# Editing a minibinder against an immunity protein 40 domain-containing protein

The target was an immunity protein 40 domain-containing protein from Euryarchaeota.

Target sequence: MNRKYGFPSYFPEILLEKAVDLKEIGIYNYAWKSDESIATVEFLANNGFIILGGDVFSLNNEVIESTGDSWYFESENIREKATIDESKEQAVSYIEKYAKKNTDEEYIYSIVFEASK

Starting binder: SRRRRRRAVEEVLRRVAEELAERAAGDPELYLSFILTARWYVRYYFVFGELPPPTEGVDDDPEFAEFAREHLGELLEEAARARR

In silico complex, binder last:
């Protein structure tokens, strides 16, 4: 399977099938609705990737727009080994809170990640 | 300290936003690409303590990469020192 946008070649097909490709707005990344984005975060974290943050877009009538909202992983000990689990927890918490607060529109979440080691 | 880091990140991005808008020349997709690239640099820096290496890819922009290394790196180092 060809790797796109830095995703590992073993990334689950089921998640890719549900992805929104942001290329149509000039962004080289995928985004997912909240549940699938959380699954993506968990998969990446379980496979050795630290979650650096993410960006939120709205998807209304097939139109993708940036909301301007985003999060950054904020490790207290930036010089110590940043824990993958910390980064996962912050990402999941942000997405859950955002989705719960904003129920009147469809939102999708892109994930920014990097190999931890 | 998370609140200070968040404010420092927001200030850095705010300070460069006008220049990013000018470089995009009214192209909203290009502006968004520049902003997301800047955010990626910020994210990488606050996790690894260094700017990301140059990446090979379809969205490489030599002028933006130069801007990011000269401006974002300096501002991020100042913000990190200030939160001490």
């Amino acid at each position: 399977m060809n790797r796109k946008y830095g995703f590992p070649s073993y990334f689950p097909e089921i998640l890719l099938e549900k992805a929104v490709d942001l290329k149509e707005i000039g962004i080289y990344n995928y985004a997912w609705k909240s549940d699938e984005s959380i699954a993506t975060v968990e998969f990446l974290a379980n496979n050795g990737f630290i979650i650096l943050g993410g960006d939120v877009f709205s998807l209304n009538n097939e139109v993708i727009e940036s909301t301007g909202d985003s999060w950054y992983f904020e490790s207290e000990n930036i010089r110590e080994k940043a824990t993958i689990d910390e980064s996962k927890e912050q990402a999941v918490s942000y997405i859950e809170k955002y989705a719960k607060k904003n129920t009147d529109e469809e939102y999708i979440y892109s994930i920014v990640f990097e190999a931890s080691k | 300290s998370r609140r200070r880091r968040r404010r420092a990140v927001e200030e850095v991005l705010r300070r460069v936003a006008e220049e990013l808008a000018e470089r995009a020349a009214g192209d909203p997709e290009l502006y968004l690409s520049f902003i997301l690239t800047a955010r990626w640099y910020v994210r990488y820096y606050f996790v690894f303590g260094e700017l990301p290496p140059p990446t090979e890819g379809v969205d490489d922009d030599p002028e933006f990469a130069e801007f990011a290394r000269e401006h974002l790196g300096e501002l991020l180092e100042e913000a990190a020192r200030a939160r001490r």

All structures and binding effects here are model predictions, and experiments might show something different.

## Mutant 1: R3I/E29Y/R39H

The starting binder served as the first template, the best design so far. Its R3, in helix 1, had no steady partner. In helix 2, E29 lay against target I25, while R39 formed a salt bridge with target D55, hydrogen-bonded to the G68 backbone and rested on Y72.

The mutant was predicted to lose affinity and was set aside. I3 stayed free and Y29 still met I25. H39 touched and hydrogen-bonded to Y72 but gave up D55 and G68. Histidine is shorter than arginine and usually neutral, so the lost salt bridge was a plausible cause, though the edits were not separated.

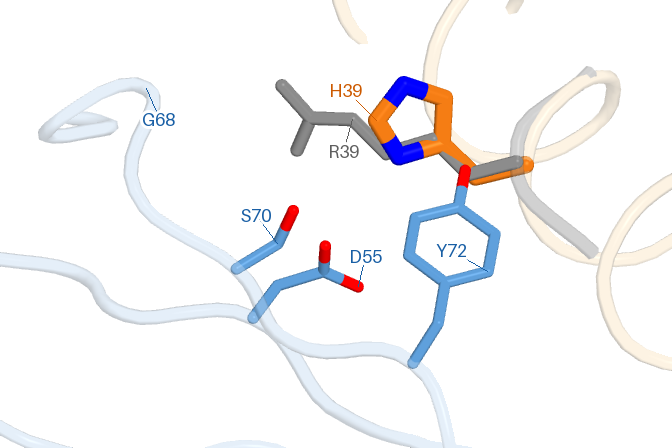
R39H is shown with the old side chain in gray, the new one in orange and target D55, G68, S70 and Y72 in blue. In every panel, a dashed line is a polar contact in that particular model; the discussion ignores those that don't recur across predictions.

## Mutant 2: R43T

Binder R43, in helix 2, lay across target L52, G53, G54, Y72 and V112. It also hydrogen-bonded to the backbone of G54 and W71 and formed a salt bridge with D55.

The binder bearing R43T was expected to stick far worse than the template, which was retained. It could not be placed reliably on the target. Glycines leave a strand's backbone exposed, and a short, uncharged threonine probably could neither reach that surface nor pair with D55.

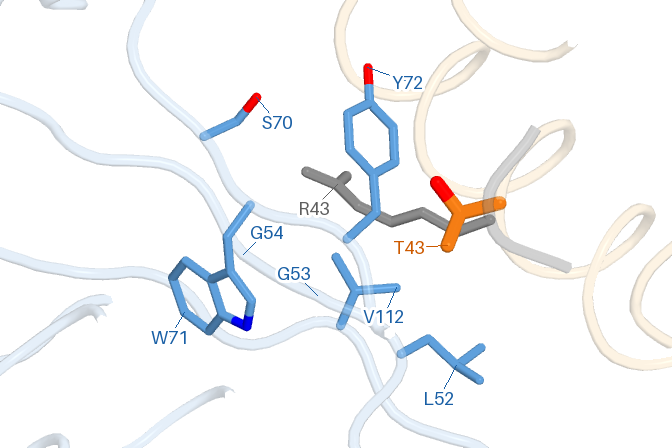
R43T is shown near target L52, G53, G54, W71, Y72 and V112.

## Mutant 3: E29I

This edit placed a hydrophobic residue at binder position 29, where glutamate had leaned on target I25.

Compared with the template, the mutant showed about the same computed affinity, and E29 stayed. I29 only grazed I25 and G26, probably burying too little surface to help. Binder Y44, F48 and E50 picked up contacts with target K117 without evident benefit.

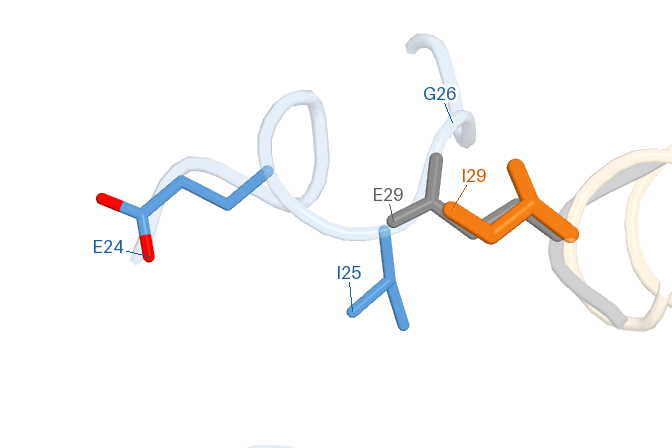
E29I is shown beside target E24, I25 and G26.

## Mutant 4: R2E/V9E/L13M

All of these edits fell in helix 1. Binder R2 had touched target E74 and hydrogen-bonded to its backbone, V9 had rested on target Y72, and L13 had brushed the same ring.

The mutant was predicted to lose a great deal of affinity and was dropped. No trustworthy binding pose emerged. New glutamates near target E74 and E76 may have been repelled, although no single edit could be blamed.

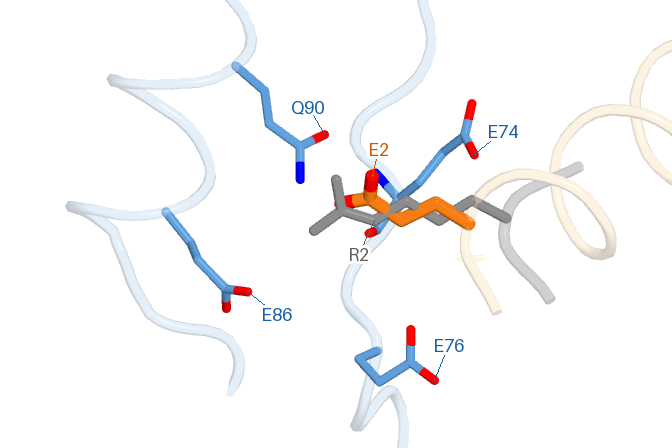
R2E is shown near target E74 and E76, with the mutant laid onto the template's pose.

## Mutant 5: D60A

Binder D60 sat in a loop and made no lasting contact with the target.

The binder bearing D60A was modelled as sticking better and became the template. A60 did not touch the target either. Elsewhere, binder R2 gained contact with target E76, and binder Y44 and F48 with target K117. The K117 contacts had also appeared in mutant 3 without a gain, so they offered little explanation. Removing a negative charge may have eased the approach to an acidic surface.

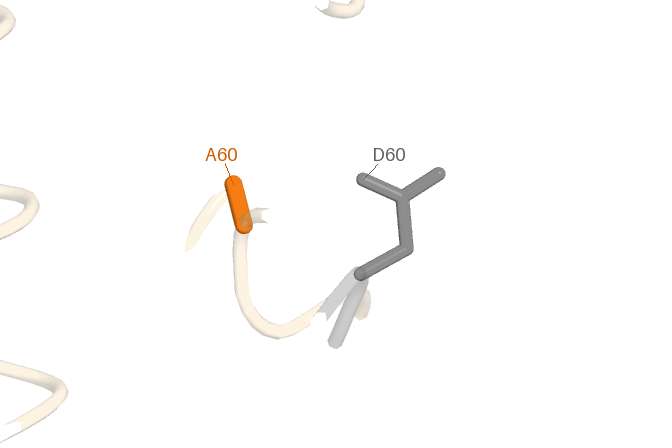
D60A is shown with the old binder laid onto the new pose and no target residue close enough to draw.

## Mutant 6: L32D

Binder L32, in helix 2, nestled against target I27 and S66.

Relative to the template, the mutant showed a predicted loss of affinity and was rejected. D32 held no steady contact, and binder E56 came close to the like charge of target E114. Aspartate, short and costly to strip of water, was probably a poor partner for the hydrophobic I27.

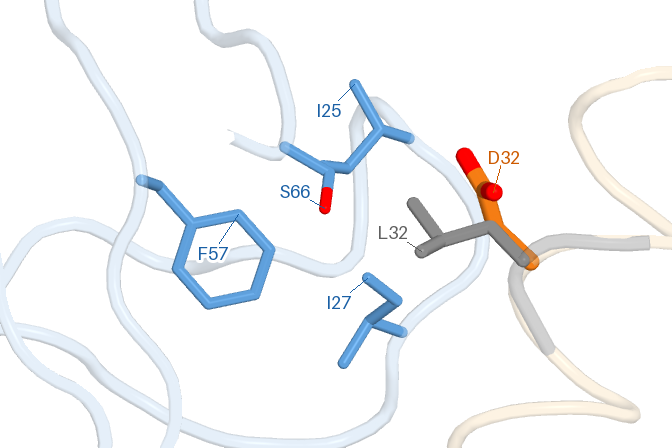
L32D is shown with target I25, I27, F57 and S66.

## Mutant 7: R2V/R43K/E50D

In the template, binder R2 touched target E74 and formed a salt bridge with E76. R43 held its network around target G54, D55 and W71, and the loop residue E50 paired with target K117.

Predicted affinity fell sharply, and the template stood. The mutant's position on the target was too uncertain to assign contacts. Lysine keeps arginine's charge but lacks its flat guanidinium group, which can donate hydrogen bonds in several directions. That may have mattered at position 43, but the other edits could also have contributed.

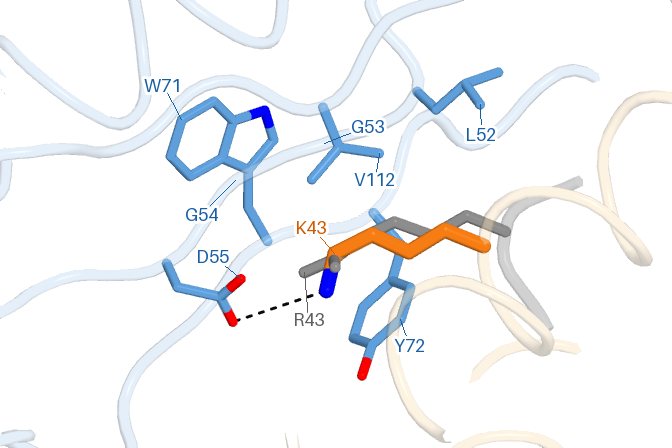
R43K is shown among target L52, G53, G54, D55, W71, Y72 and V112.

## Mutant 8: R43Y

Here an aromatic ring alone replaced binder R43, which had tied together target G54, D55 and W71.

The binder bearing R43Y was predicted to stick much less well and was discarded. Y43 touched target L52 and Y72 and hydrogen-bonded to the F73 backbone, but the original polar network was gone. The pose shifted, separating binder V42 from target Y72 and binder V47 from target L52. Bulk apparently could not substitute for arginine's charge and geometry.

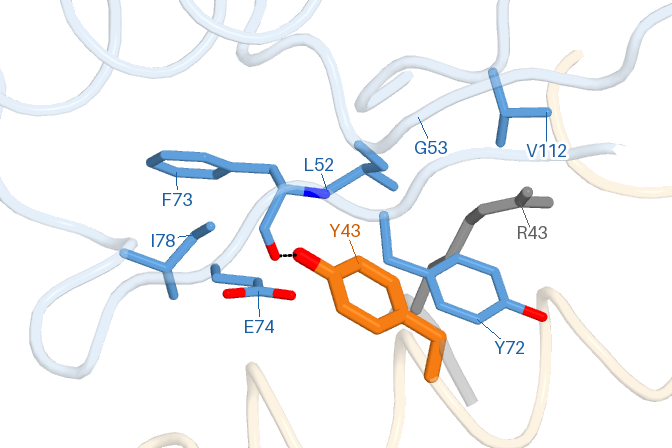
R43Y is shown with target L52, G53, Y72, F73 and V112.

## Mutant 9: R2H/Y44H/D59M

Binder R2 had met target E74 and paired with E76. Y44, in helix 2, had lain against target E114 and hydrogen-bonded to K117, while the loop residue D59 had touched target Y28.

Against the template, the mutant showed lower computed affinity and was not kept. H2 stayed beside both glutamates without the salt bridge, H44 kept E114 but lost the bond to K117, and M59 had no stable partner. Any of these losses could have counted.

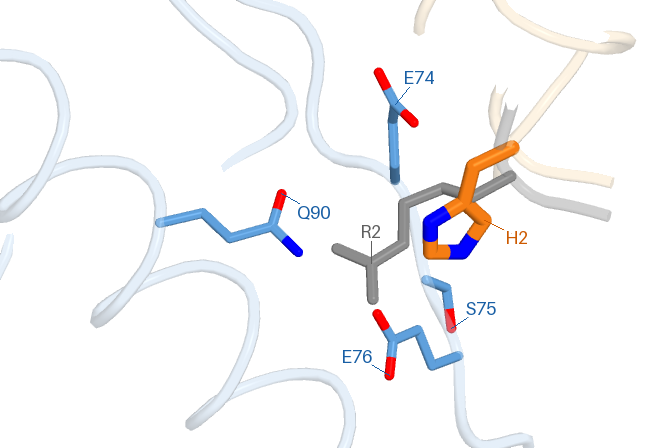
R2H is shown near target E74, S75 and E76.

## Mutant 10: Y44K

This edit put a positive charge in place of binder Y44, the neighbor of target E114 and K117.

The mutant was expected to lose much of its affinity, so Y44 remained. K44 formed a salt bridge with E114 and touched target L52, but both it and binder F48 were now out of contact with K117. An exposed salt bridge often yields little because water competes for both charges, and this one seemingly could not make up for tyrosine's broad ring.

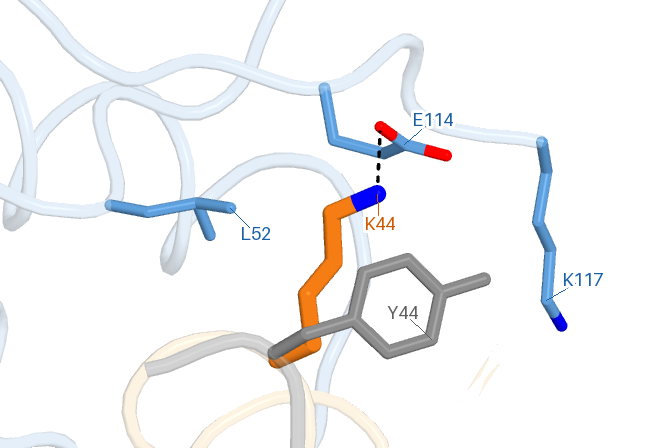
Y44K is shown with target L52, E114 and K117.

## Mutant 11: L36A

Binder L36, in helix 2, rested against target I27 and D55.

The binder bearing L36A was predicted to stick about as well as the template, which kept its leucine. A36 still reached I27 but not D55. Nearby, binder L32 traded target S66 for I25, and binder E29 met target G26. These adjustments may have compensated, or the extra bulk may never have contributed much.

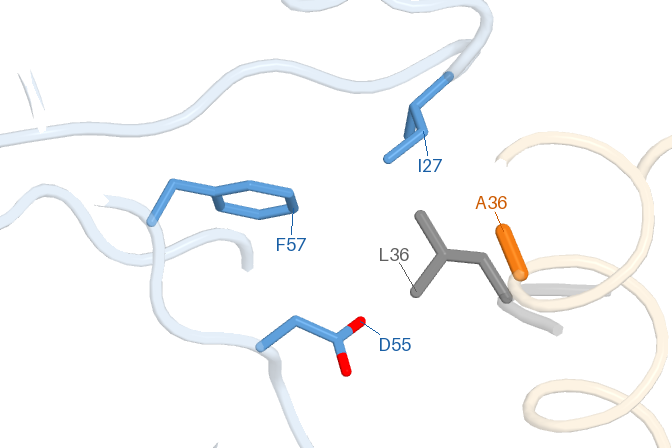
L36A is shown beside target I27, D55 and F57.

## Mutant 12: W40R/T55R

Binder W40, in helix 2, lay on target V112, while T55, in a loop, had no regular partner.

Compared with the template, the mutant showed a predicted gain in affinity, and both edits were carried forward. R40 preserved the V112 contact, and R55 hydrogen-bonded to the backbone of target Y5. Binder E29 also bonded to the target G26 backbone, and binder Y44 reached target L52. The new contacts or the added positive charge could have helped, but neither edit was tested alone.

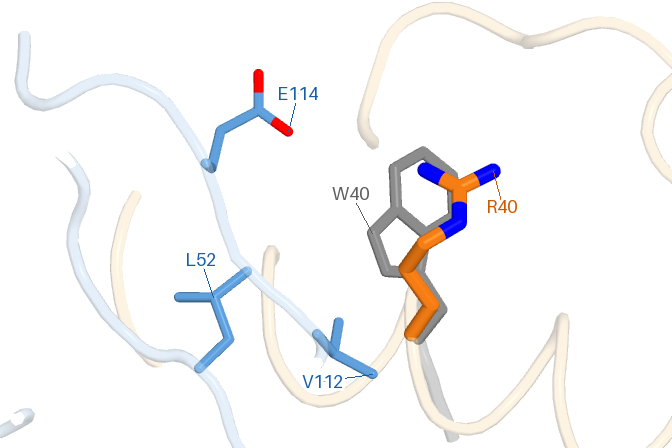
W40R is shown with target L52, V112 and E114.

## Mutant 13: R5A/R43Q/F46Q

Binder R5, in helix 1, had hydrogen-bonded to the backbone of target S75. R43 still engaged target G54, D55 and W71, and F46, in helix 2, made no steady contact.

A large loss of affinity was predicted, and the edits were abandoned. Neither A5 nor Q46 engaged the target. Q43 retained L52, Y72 and the W71 backbone bond but lost G53, G54, D55 and V112. Given the earlier substitutions at position 43, glutamine was the likeliest cause.

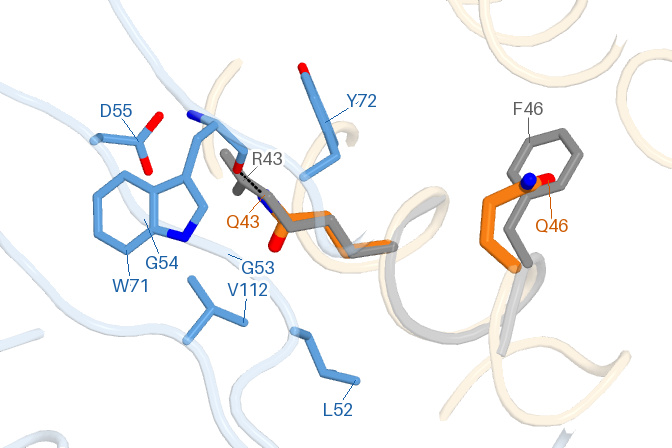
R43Q and F46Q are shown with target L52, G53, G54, D55, W71, Y72 and V112.

## Mutant 14: R5E/S33N/F46M

Binder R5 had bonded to target S75, S33 in helix 2 had skimmed target G26 and I27, and F46 had lacked a partner.

The binder bearing these edits was modelled as sticking about equally well, leaving the template unchanged. E5 and M46 made no lasting contacts. N33 hydrogen-bonded to the G26 backbone as binder E29 let go of it, and binder R2 took over the bond to S75. These exchanges may have balanced out.

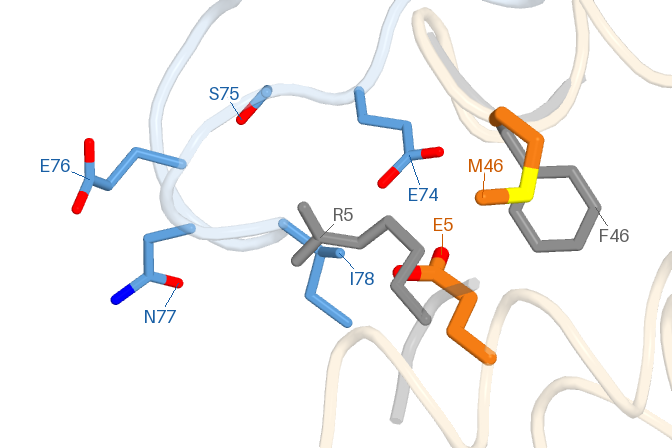
R5E and F46M are shown near target E74, S75, E76, N77 and I78.

## Mutant 15: V9R

Binder V9 sat against target Y72 on the same face of helix 1 as R2 and R6.

Relative to the template, the mutant showed higher computed affinity and took its place. R9 kept the Y72 contact and extended to target E74, forming a salt bridge. Arginine probably suited this spot because it could lie along the ring while carrying its charge to the glutamate.

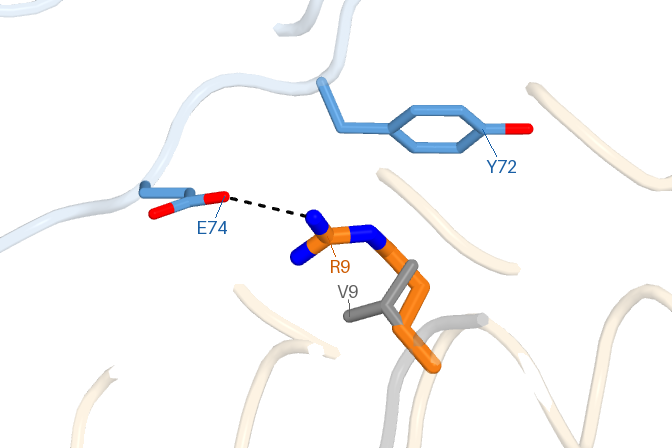
V9R is shown with target Y72 and E74.

## Mutant 16: R5K

By now binder R5 made only glancing contact with target S75.

The mutant was predicted to keep roughly the template's affinity and was not adopted. K5 touched S75 just as lightly, while binder R9 lay less closely against target E74. Together with mutant 14, this suggested that position 5 contributed little.

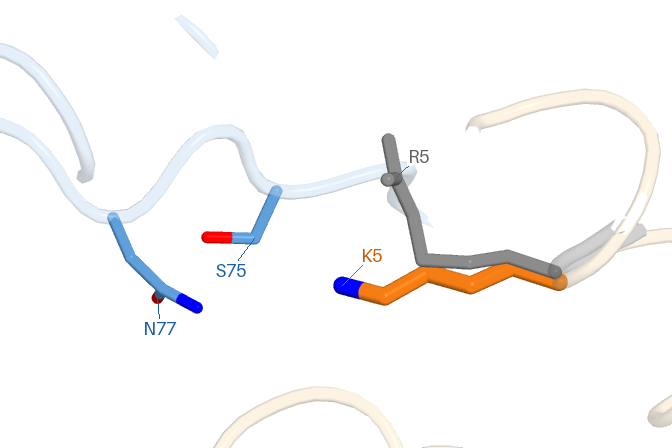
R5K is shown near target S75 and N77.

## Mutant 17: Y44R

In this template, binder Y44 lay against target L52 and E114.

The binder bearing Y44R was expected to stick worse, and tyrosine stayed. R44 formed a salt bridge with E114 but left L52, and binder E29 and S33 lost their bonds to the target G26 backbone. As with lysine, pairing with E114 did not appear to repay the loss of the ring.

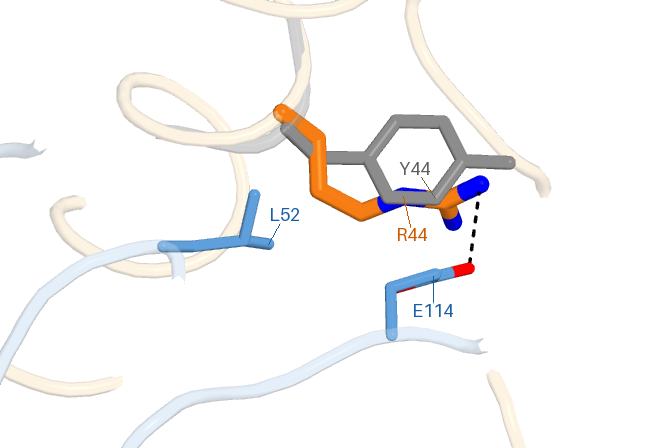
Y44R is shown with target L52 and E114.

## Mutant 18: R2K/E29K/S33A

Binder R2 had formed salt bridges with target E74 and E76. E29 had touched target I25 and G26, and both it and S33 had hydrogen-bonded to the G26 backbone.

Compared with the template, the mutant showed improved predicted affinity and replaced it. K2 touched both glutamates and kept the E76 salt bridge, K29 had no steady partner, and A33 only brushed G26 and I27. Binder V58 gained contact with target Y28. With polar bonds lost, the contacts did not readily explain the gain. Greater positive charge or alanine's preference for helices may have helped.

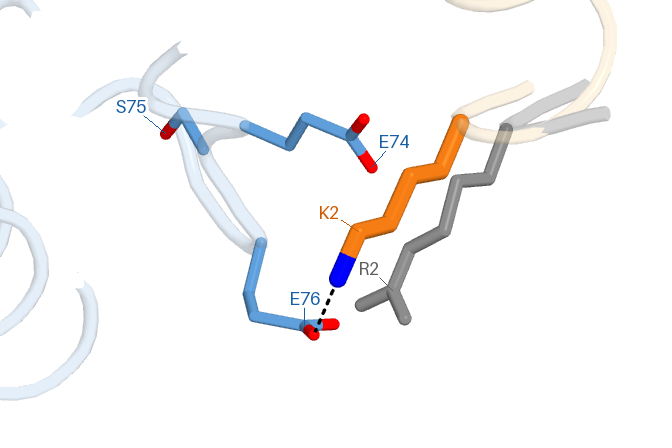
R2K is shown with target E74, S75 and E76.

## Mutant 19: R9V/L32S

Binder R9 had spanned target Y72 and E74, and L32 had rested against target I27 and S66.

The mutant was predicted to lose affinity heavily, and the template was kept. V9 touched only Y72, S32 held no steady contact, and binder F48 parted from target I50. Both edits probably hurt, since valine had been inferior at position 9 and another small polar residue had fared poorly at 32.

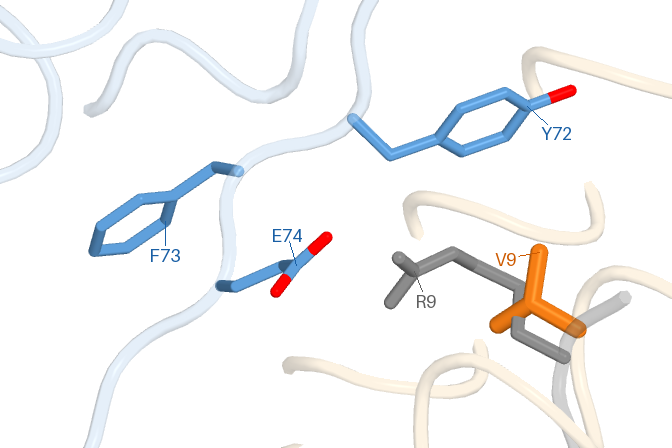
R9V is shown beside target Y72, F73 and E74.

## The final design

Mutant 18 was the best overall, carrying R2K/V9R/E29K/S33A/W40R/T55R/D60A. It had a confidently modelled interface and was predicted to bind far better than the starting design.

Final binder: SKRRRRRAREEVLRRVAEELAERAAGDPKLYLAFILTARRYVRYYFVFGELPPPREGVDADPEFAEFAREHLGELLEEAARARR

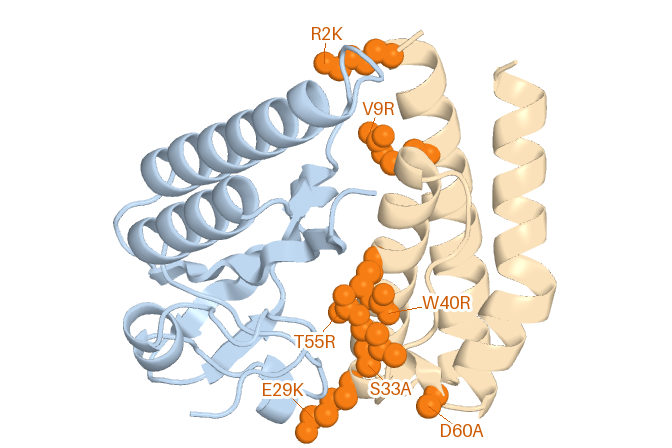
The final complex is shown with the target in pale blue, the binder in pale orange and the side chains that differ from the start as orange spheres.

## What the predictions favored for this target

Above all, the predictions favored arginine at binder position 43, reaching across target G53 and G54 to the exposed backbone and D55. Every mutant that replaced it fared far worse. Binder R39 also paired with D55, though its role was never isolated.

Along helix 1, they favored positive side chains facing target E74 and E76. Arginine at position 9 had the clearest support, with K2 and R6 completing the set. Hydrophobic surface was preferred elsewhere: leucine at binder position 32 against target I27, and tyrosine at 44 against target L52 and E114, flanked by binder V47 and F48. Positions 5, 29 and 36 appeared more tolerant.

Every accepted mutant made the binder more positive, but placement mattered. The predictions argued against trading Y44 for a salt bridge, putting small polar residues at position 32 and, less certainly, bringing acidic residues to positions 2 and 9.